An isoleucine at the end of a β-strand, just before a glycine–asparagine turn, marks this site on a gamma-butyrobetaine hydroxylase-like N-terminal domain-containing protein from Verrucomicrobiota. The strands around it offer a mixture of nonpolar, polar and charged side chains.

The target sequence is: MKPTDIQIIGNEMAIKWENGDESFLSLAKLRKACPCAGCKGEMDVMGNTYKGPERPYKLTSFRIRSIKYVGGYAIQPIWEDDHSTGLYAYDYLRAVADSPGSE

The starting binder, a helical miniprotein of 87 residues, is: MRKLHRRVAERLARRYARKLPKDPKAAFVARGILAYFLNNPHEFFAGVDESLSERELDRILSERMGRAMIEIIEKNLGREKLEKFLQ

Predicted starting complex, target first:
Amino acid sequence: MKPTDIQIIGNEMAIKWENGDESFLSLAKLRKACPCAGCKGEMDVMGNTYKGPERPYKLTSFRIRSIKYVGGYAIQPIWEDDHSTGLYAYDYLRAVADSPGSE
Amino acid sequence: MRKLHRRVAERLARRYARKLPKDPKAAFVARGILAYFLNNPHEFFAGVDESLSERELDRILSERMGRAMIEIIEKNLGREKLEKFLQ
């Protein structure tokens, strides 16, 4: 299932899905769910993270400069803090949007 | 947030929801603005006197919502769509 429209509204992302569903999630929630290795850390087989966070979040970490569509299967947000390494496959994007959670 | 503030915010959102634009993209953006308003009440109640009547709260929040809608629609859809939205 893929998005047909994505809009940034204040501090939220609004997503229209091809089945007509709509999702609204905060940009902070999206950023904290970034799937890239730098944000999640890399883990060994014991589950230990061997690379710590690259830097703390700033206000610009939660503002989006632009969004790229990648291969018809994912989006790649370009954040105002210059972070752009997260590739959110549409299934993952929907799961983040639907998950309960703060921010 | 006080029960009164939530009631006023929900009533305002229902008023705007009854007058969504006919253009599907504008309607989607308008629904997003309503969600933003309801999910971020601290931005719309900041500095509001807690002793205000429901009528006064409605007036103040309507003005704040209107200003936010202008800014968001222009940013997301451009001035031409903003002008049509304001009609």
């Amino acid at each position: 299932m893929k998005p047909t429209d994505i809009q940034i509204i204040g501090n939220e992302m609004a997503i229209k899905w091809e089945n007509g569903d709509e999702s609204f999630l905060s940009l902070a929630k999206l950023r904290k769910a970034c799937p890239c290795a730098g944000c999640k850390g890399e883990m060994d087989v014991m589950g230990n993270t061997y690379k710590g966070p690259e830097r703390p979040y700033k206000l610009t970490s939660f503002r989006i400069r632009s969004i790229k569509y990648v291969g018809g299967y994912a989006i790649q947000p370009i954040w105002e803090d210059d972070h752009s390494t997260g590739l959110y496959a549409y299934d993952y994007l929907r799961a983040v949007a639907d998950s309960p959670g703060s921010e | 947030m006080r029960k009164l503030h939530r009631r006023v915010a929900e009533r305002l959102a229902r008023r705007y929801a009854r007058k969504l634009p006919k253009d599907p993209k504008a309607a989607f953006v308008a629904r997003g603005i309503l969600a933003y308003f309801l999910n971020n009440p601290h931005e719309f109640f900041a500095g509001v006197d807690e002793s205000l009547s429901e009528r006064e709260l409605d007036r103040i929040l309507s003005e704040r919502m209107g200003r936010a809608m202008i800014e968001i629609i222009e940013k997301n859809l451009g001035r031409e769509k903003l002008e049509k939205f304001l009609q």

Nothing here is measured: the structures and the effects on binding are all computational predictions.

The binder lays helix 2 across the site, while helix 4 meets that isoleucine, target I9, and nearby Q7. A script makes each design by introducing substitutions into the parent sequence, meaning the best one so far.

## Design 1: F28E, V29I, G32A

All three substitutions fall on helix 2. Binder F28 rests against target D5, Q7, A14, I15, K16 and E22, V29 leans on target Q7, and G32 grazes target I9 and F24. The binder ends up with far worse predicted binding, and no reliable pose emerges. I suspect F28E, which trades a broad aromatic contact for a carboxylate between acidic residues, but its effect is not isolated.

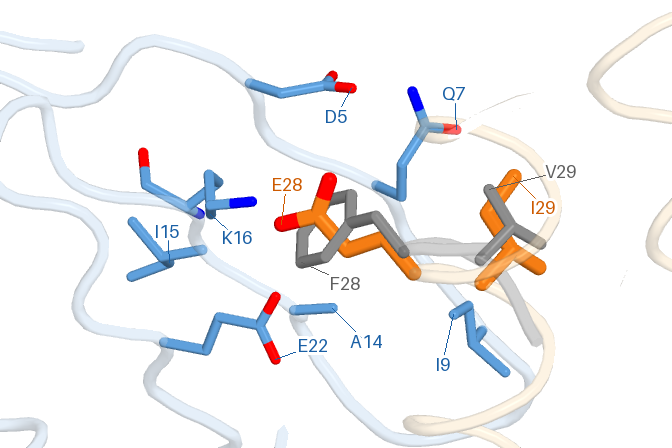
F28E and V29I overlaid on the earlier pose, with old side chains gray, new ones orange and target residues, including D5, Q7, K16 and E22, blue. The close-ups each come from a single predicted structure, whose polar contacts are dashed; some don't hold up in repeat predictions, and the text doesn't count them.

## Design 2: K25N, Y36S, I72F

Binder K25 brushes target D5 and Q7, Y36 covers the target turn from I9 to E12, and I72 reaches target I9 from helix 4. Modelled with the target, the variant appears a much weaker binder, with no convincing placement. Removing the ring from the turn or crowding I9 with phenylalanine could each be responsible.

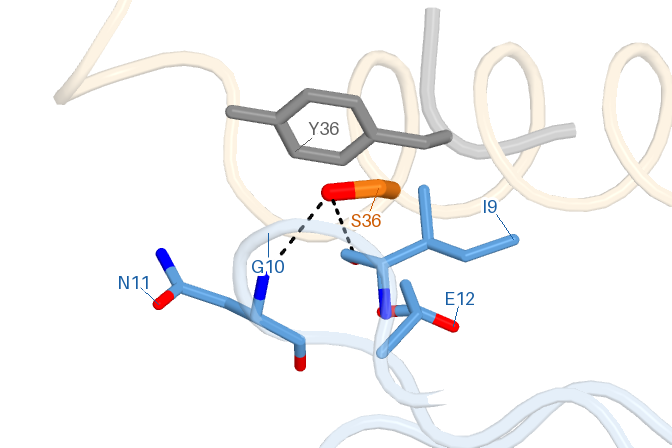
Y36S beside target I9, G10, N11 and E12.

## Design 3: E63R

Binder E63, on helix 4, has no consistent contact with the target. Reversing its charge yields a binder predicted to hold about as firmly as the parent sequence, which stays. Arginine finds no partner either, presumably explaining the indifference.

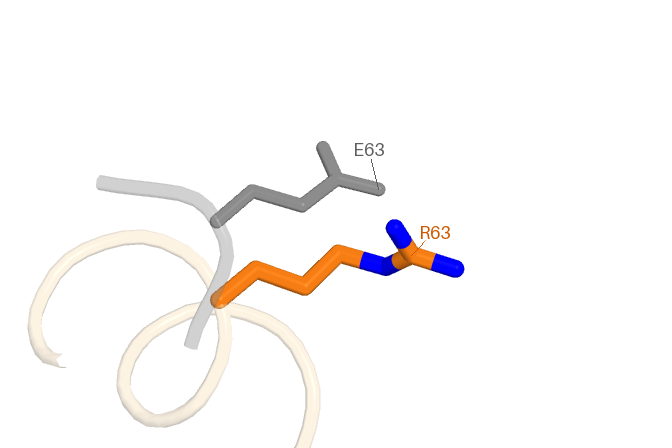
E63R, with no target residue near enough to draw.

## Design 4: A13Y, A17L, G32A

Binder A13 and A17 lie off the interface on helix 1, while G32 just reaches target I9 and F24. Predicted binding is preserved, and the substitutions are not kept. Y13 and L17 stay clear of the target, and A32 settles against target F24. There seems to be room for a methyl group, making G32A an unlikely sole culprit in design 1.

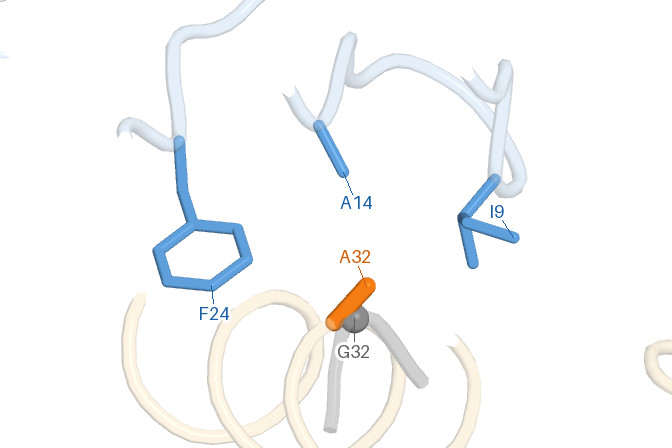
G32A beside target I9, A14 and F24.

## Design 5: V29N, R31L, N40S

Binder V29 touches target Q7, R31 forms a salt bridge with target E22, and N40, in the loop after helix 2, hydrogen-bonds to target N11 and E12. Given these substitutions, the binder is expected to bind far worse. Its pose is too uncertain to read, but leucine cannot make the salt bridge, and serine may be too short for the hydrogen bonds.

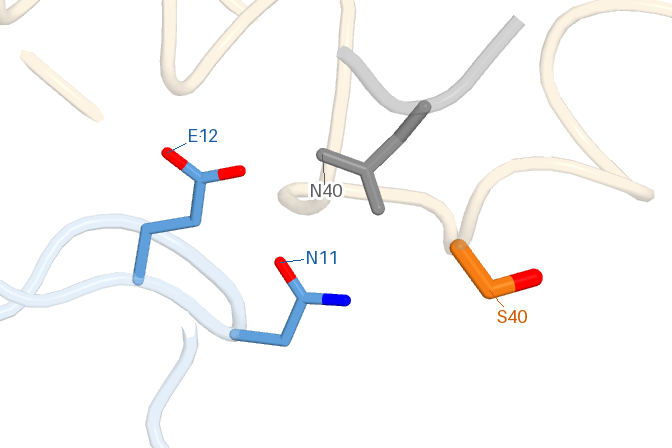
N40S overlaid on the earlier pose, near target N11 and E12.

## Design 6: K25Y, Y36P, E43V

Binder Y36 lies along the target turn, whereas K25 only skims target D5 and Q7, and E43, on helix 3, skims target N11. Predicted binding ends up much worse, with no dependable pose. Proline is the natural suspect, since it removes the ring and probably distorts helix 2, though the other substitutions may contribute.

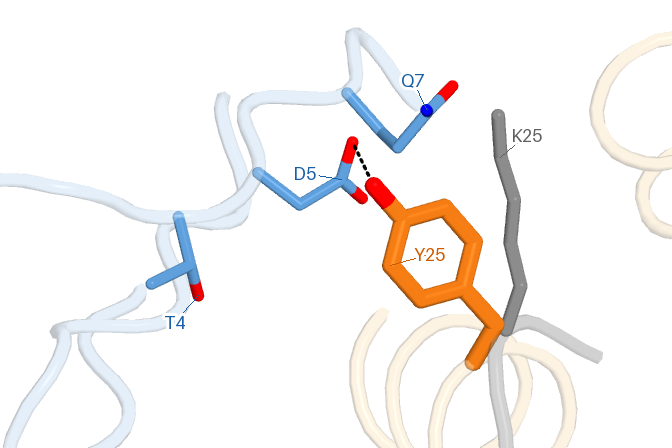
K25Y beside target T4, D5 and Q7.

## Design 7: R31M, Y36F, N76Q

Binder R31 pairs with target E22, Y36 covers the turn, and N76, on helix 4, hydrogen-bonds to target Q7 and the backbone of I8. The modelled variant looks far weaker and has no trustworthy pose. These substitutions roughly conserve shape, but they remove a charge, delete a hydroxyl and lengthen an amide side chain, suggesting that polar detail matters.

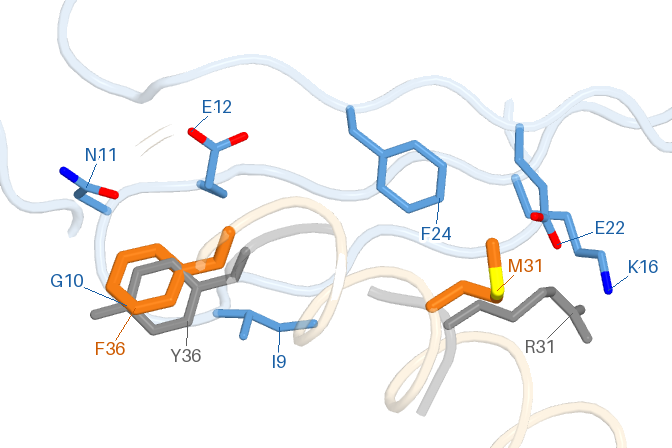
Y36F and R31M with target I9 through E12, K16, E22 and F24.

## Design 8: F45L

Binder F45, on helix 3, makes no lasting contact with the target. F45L yields a binder predicted to grip more firmly, and this becomes the parent sequence. Leucine stays off the target too, so its contacts do not explain the gain; altered packing within the binder is one possibility.

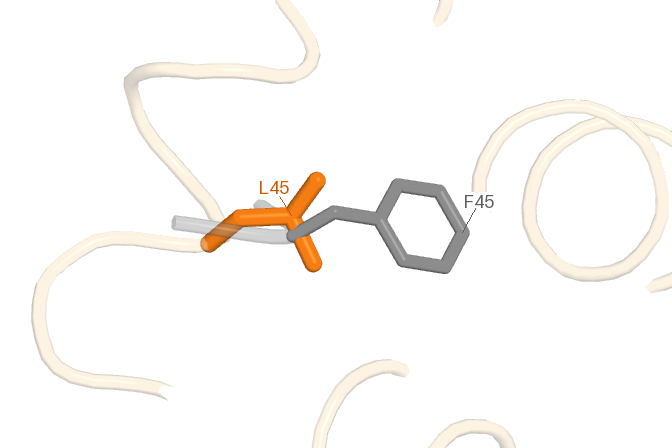
F45L, with no target residue within drawing range.

## Design 9: G32K

Binder G32 sits lightly against target I9 and F24. With lysine here, computed binding is severely impaired and no credible pose remains. Since alanine is tolerated in design 4, the likely problem is forcing a long, charged side chain into a small nonpolar space.

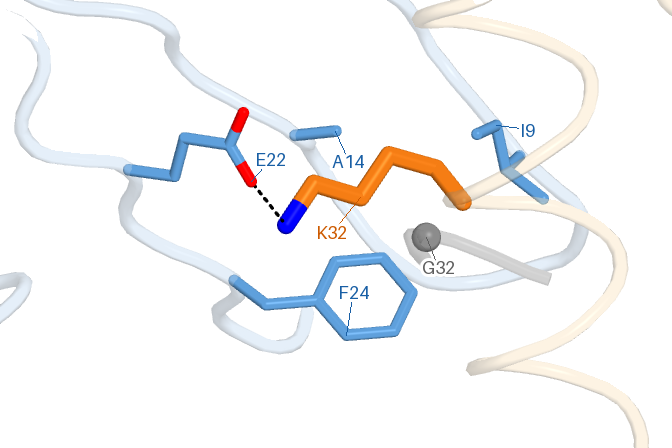
G32K among target I9, A14, E22 and F24.

## Design 10: E63R

Binder E63 remains outside the interface in the parent sequence carrying L45. Given arginine, the binder is expected to bind no differently, and the parent sequence stands. Again R63 engages nothing on the target.

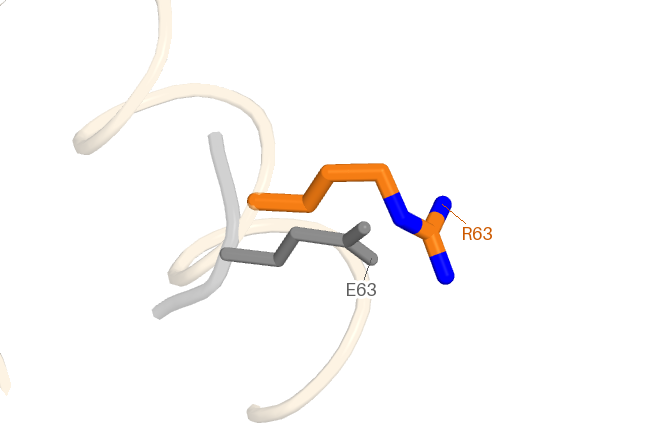
E63R, with no target residue close enough to show.

## Design 11: K25R, N39E, N40Y

In this parent sequence, binder K25 forms a salt bridge with target D5, N39 grazes target E12, and N40 hydrogen-bonds to target N11 and E12. The variant ends up binding worse in the prediction. R25 keeps the bridge, but E39 puts negative charge beside target E12, and Y40 merely rests on target N11. Repulsion and lost hydrogen bonds plausibly outweigh a new backbone hydrogen bond between binder Y36 and target E12.

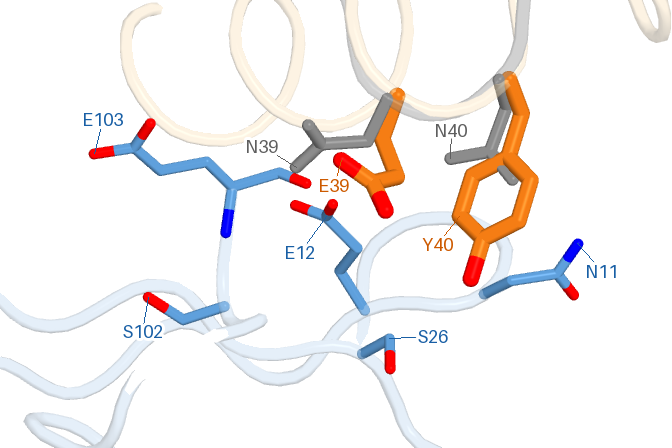
N40Y and N39E with target residues including N11 and E12.

## Design 12: K81A

Binder K81, on helix 5, has no regular target partner. The modelled alanine variant seems no different as a binder and is not carried forward. A81 is likewise out of contact, so the position probably matters little to recognition.

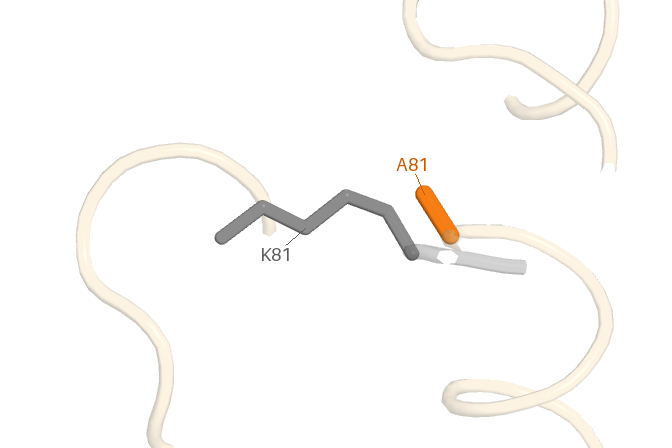
K81A, with no target residue near enough to appear.

## Design 13: A13Y, A35R, E63R

Of these binder residues, only A35 on helix 2 engages the target, at F24. The substitutions yield a binder predicted to hold less firmly than the parent sequence. R35 still lies against target F24, while Y13 and R63 remain out of contact. Both of those appear in neutral designs, so I suspect A35R, which brings bulk and charge to a nonpolar contact.

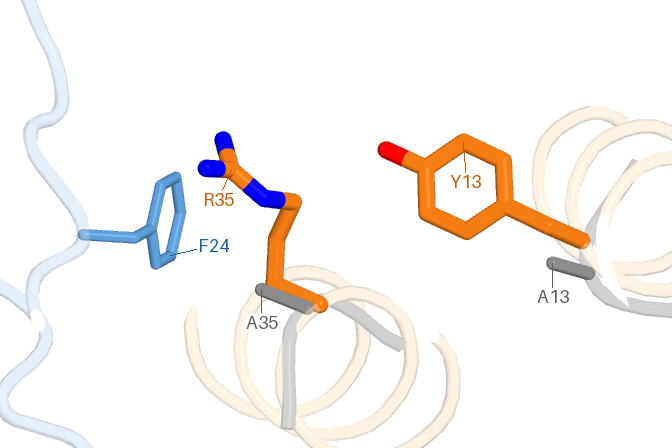
A35R and A13Y, shown with target F24.

## Design 14: Y36N

Binder Y36 spans target I9, G10, N11 and E12. With asparagine, predicted binding is impaired. N36 touches target G10 and E12 and hydrogen-bonds to the N11 backbone, but loses I9. Binder N39 gains packing and a hydrogen bond with target E12, N40 exchanges its hydrogen bond to target N11 for packing, and F28 and N76 both lose hold of target Q7. The new contacts apparently cannot replace the ring, which may help seat the whole interface.

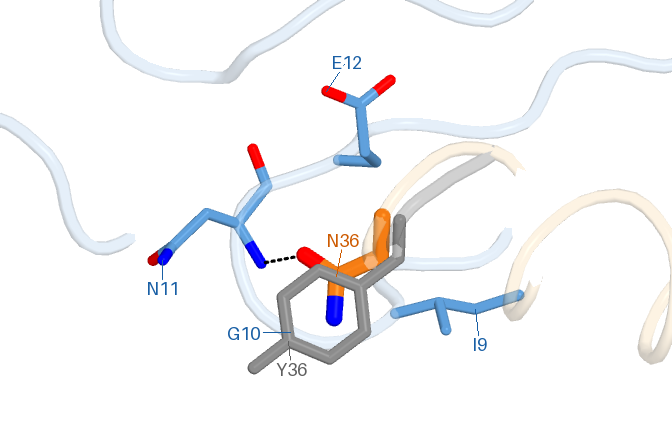
Y36N beside target I9, G10, N11 and E12.

## Design 15: I72V

Binder I72 presses against target I9. Given valine, one carbon smaller, the binder is expected to bind worse. V72 still reaches I9, but the hydrogen bond from binder N76 to target Q7 disappears. Isoleucine may set the spacing of helix 4 that positions N76 one turn along.

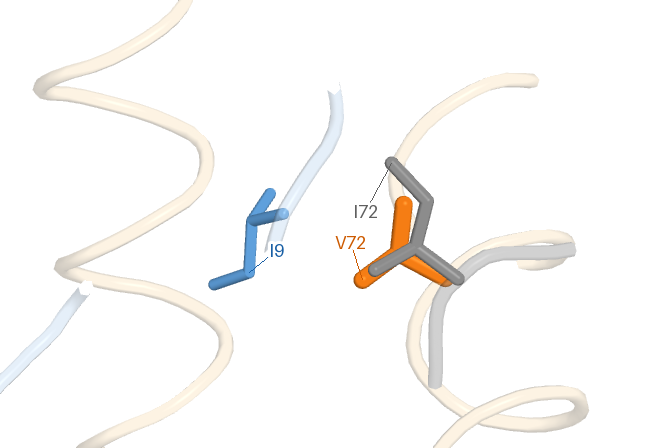
I72V next to target I9.

## Design 16: K25S

Binder K25, early in helix 2, forms a salt bridge with target D5. With serine, the binder ends up with better predicted binding, and this becomes the parent sequence. S25 makes no persistent target contact, so the gain is unexplained, although exposed salt bridges often contribute little.

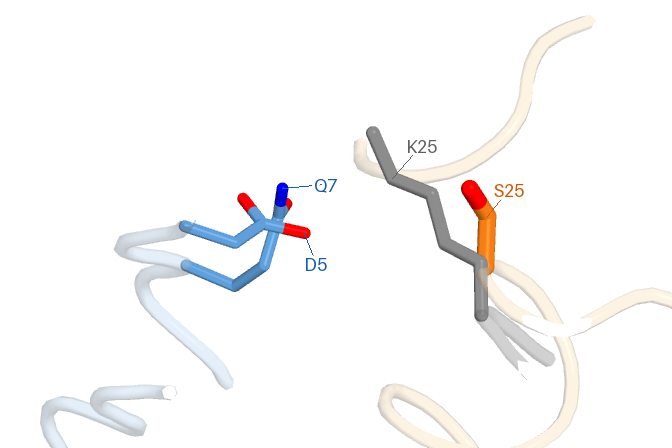
K25S near target D5 and Q7.

## Design 17: R31L

Binder R31 lies against target E22 and forms a salt bridge with it, close to the similarly positive target K16. The modelled leucine variant appears far weaker, without a reliable pose. This substitution isolates the arginine, whose pairing with E22 seems to be worth much more than any relief of repulsion from K16. Its loss could also account for designs 5 and 7.

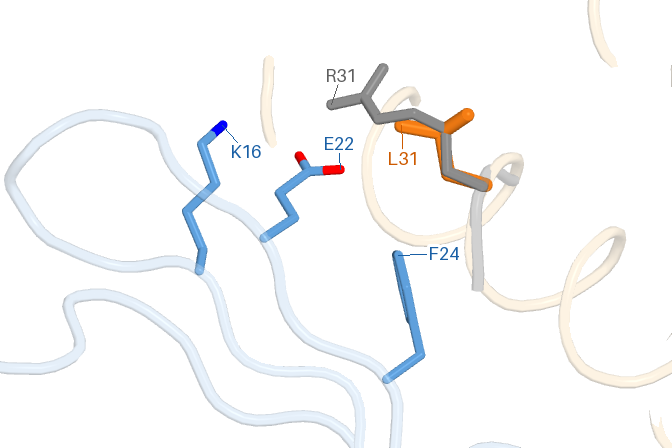
R31L overlaid on the earlier pose, with target K16, E22 and F24.

## Design 18: N40M

Binder N40 hydrogen-bonds to target N11 and E12. N40M yields a binder with a looser predicted grip than the parent sequence. Methionine makes no sustained target contact. Serine and tyrosine here also belong to poorer designs, consistent with the turn preferring an amide that can both donate and accept hydrogen bonds.

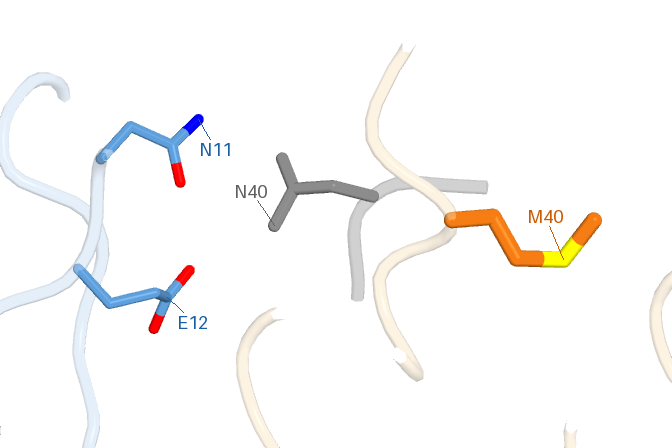
N40M near target N11 and E12.

## Design 19: S25K, A26I, M65L

Binder S25 and A26, on helix 2, and M65, on helix 4, all lack stable target contacts. Under these substitutions predicted binding is improved, and all are kept. The restored K25 only brushes target D5 and Q7, and I26 and L65 stay off the target. Binder I33 now meets target I9, while R31 loses its packing against target E22 but retains the salt bridge. Since serine beats lysine in design 16, I suspect internal repacking by I26 or L65, but no substitution can be credited alone.

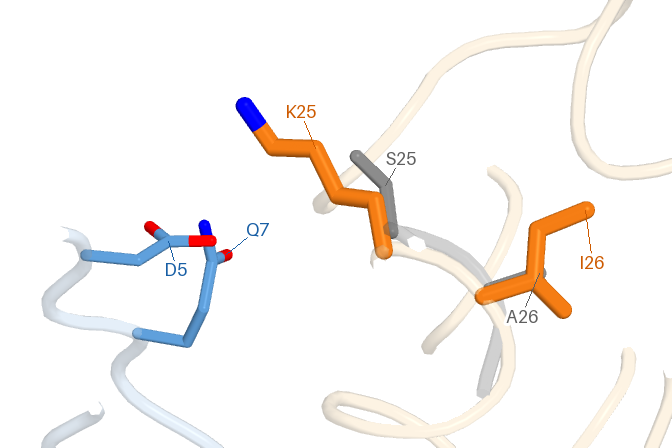
S25K and A26I, shown with target D5 and Q7.

## What the target wants

Design 19 is the best overall, with the sequence: MRKLHRRVAERLARRYARKLPKDPKIAFVARGILAYFLNNPHEFLAGVDESLSERELDRILSERLGRAMIEIIEKNLGREKLEKFLQ

It differs from the start by A26I, F45L and M65L, has a confidently modelled interface and is predicted to bind far better.

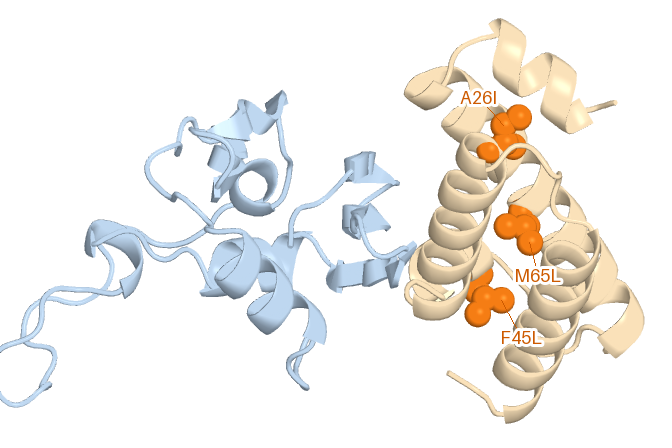
The final complex, with the target pale blue, the binder pale orange and side chains that differ from the start as orange spheres.

The predictions favor a binder with aromatic rings at 28 and 36, phenylalanine over the target's strands and tyrosine along its turn. They favor small residues at 32 and 35 facing target F24, and isoleucine at 72 against target I9, which binder I33 also meets in the best design. The preferred polar partners are binder R31 for target E22, N40 for target N11 and E12, and N76 for target Q7 and the I8 backbone. The case for binder F28, V29 and N76 is less direct, since none is changed alone.

The predictions disfavor removing the arginine at 31, putting long charged side chains at 32 or 35, shrinking 36 or 72, replacing the amide at 40 and, probably, placing an acid beside target E12. The retained gains come with aliphatic substitutions away from the target, so the favored approach is to preserve the contact face and refine the helices that support it.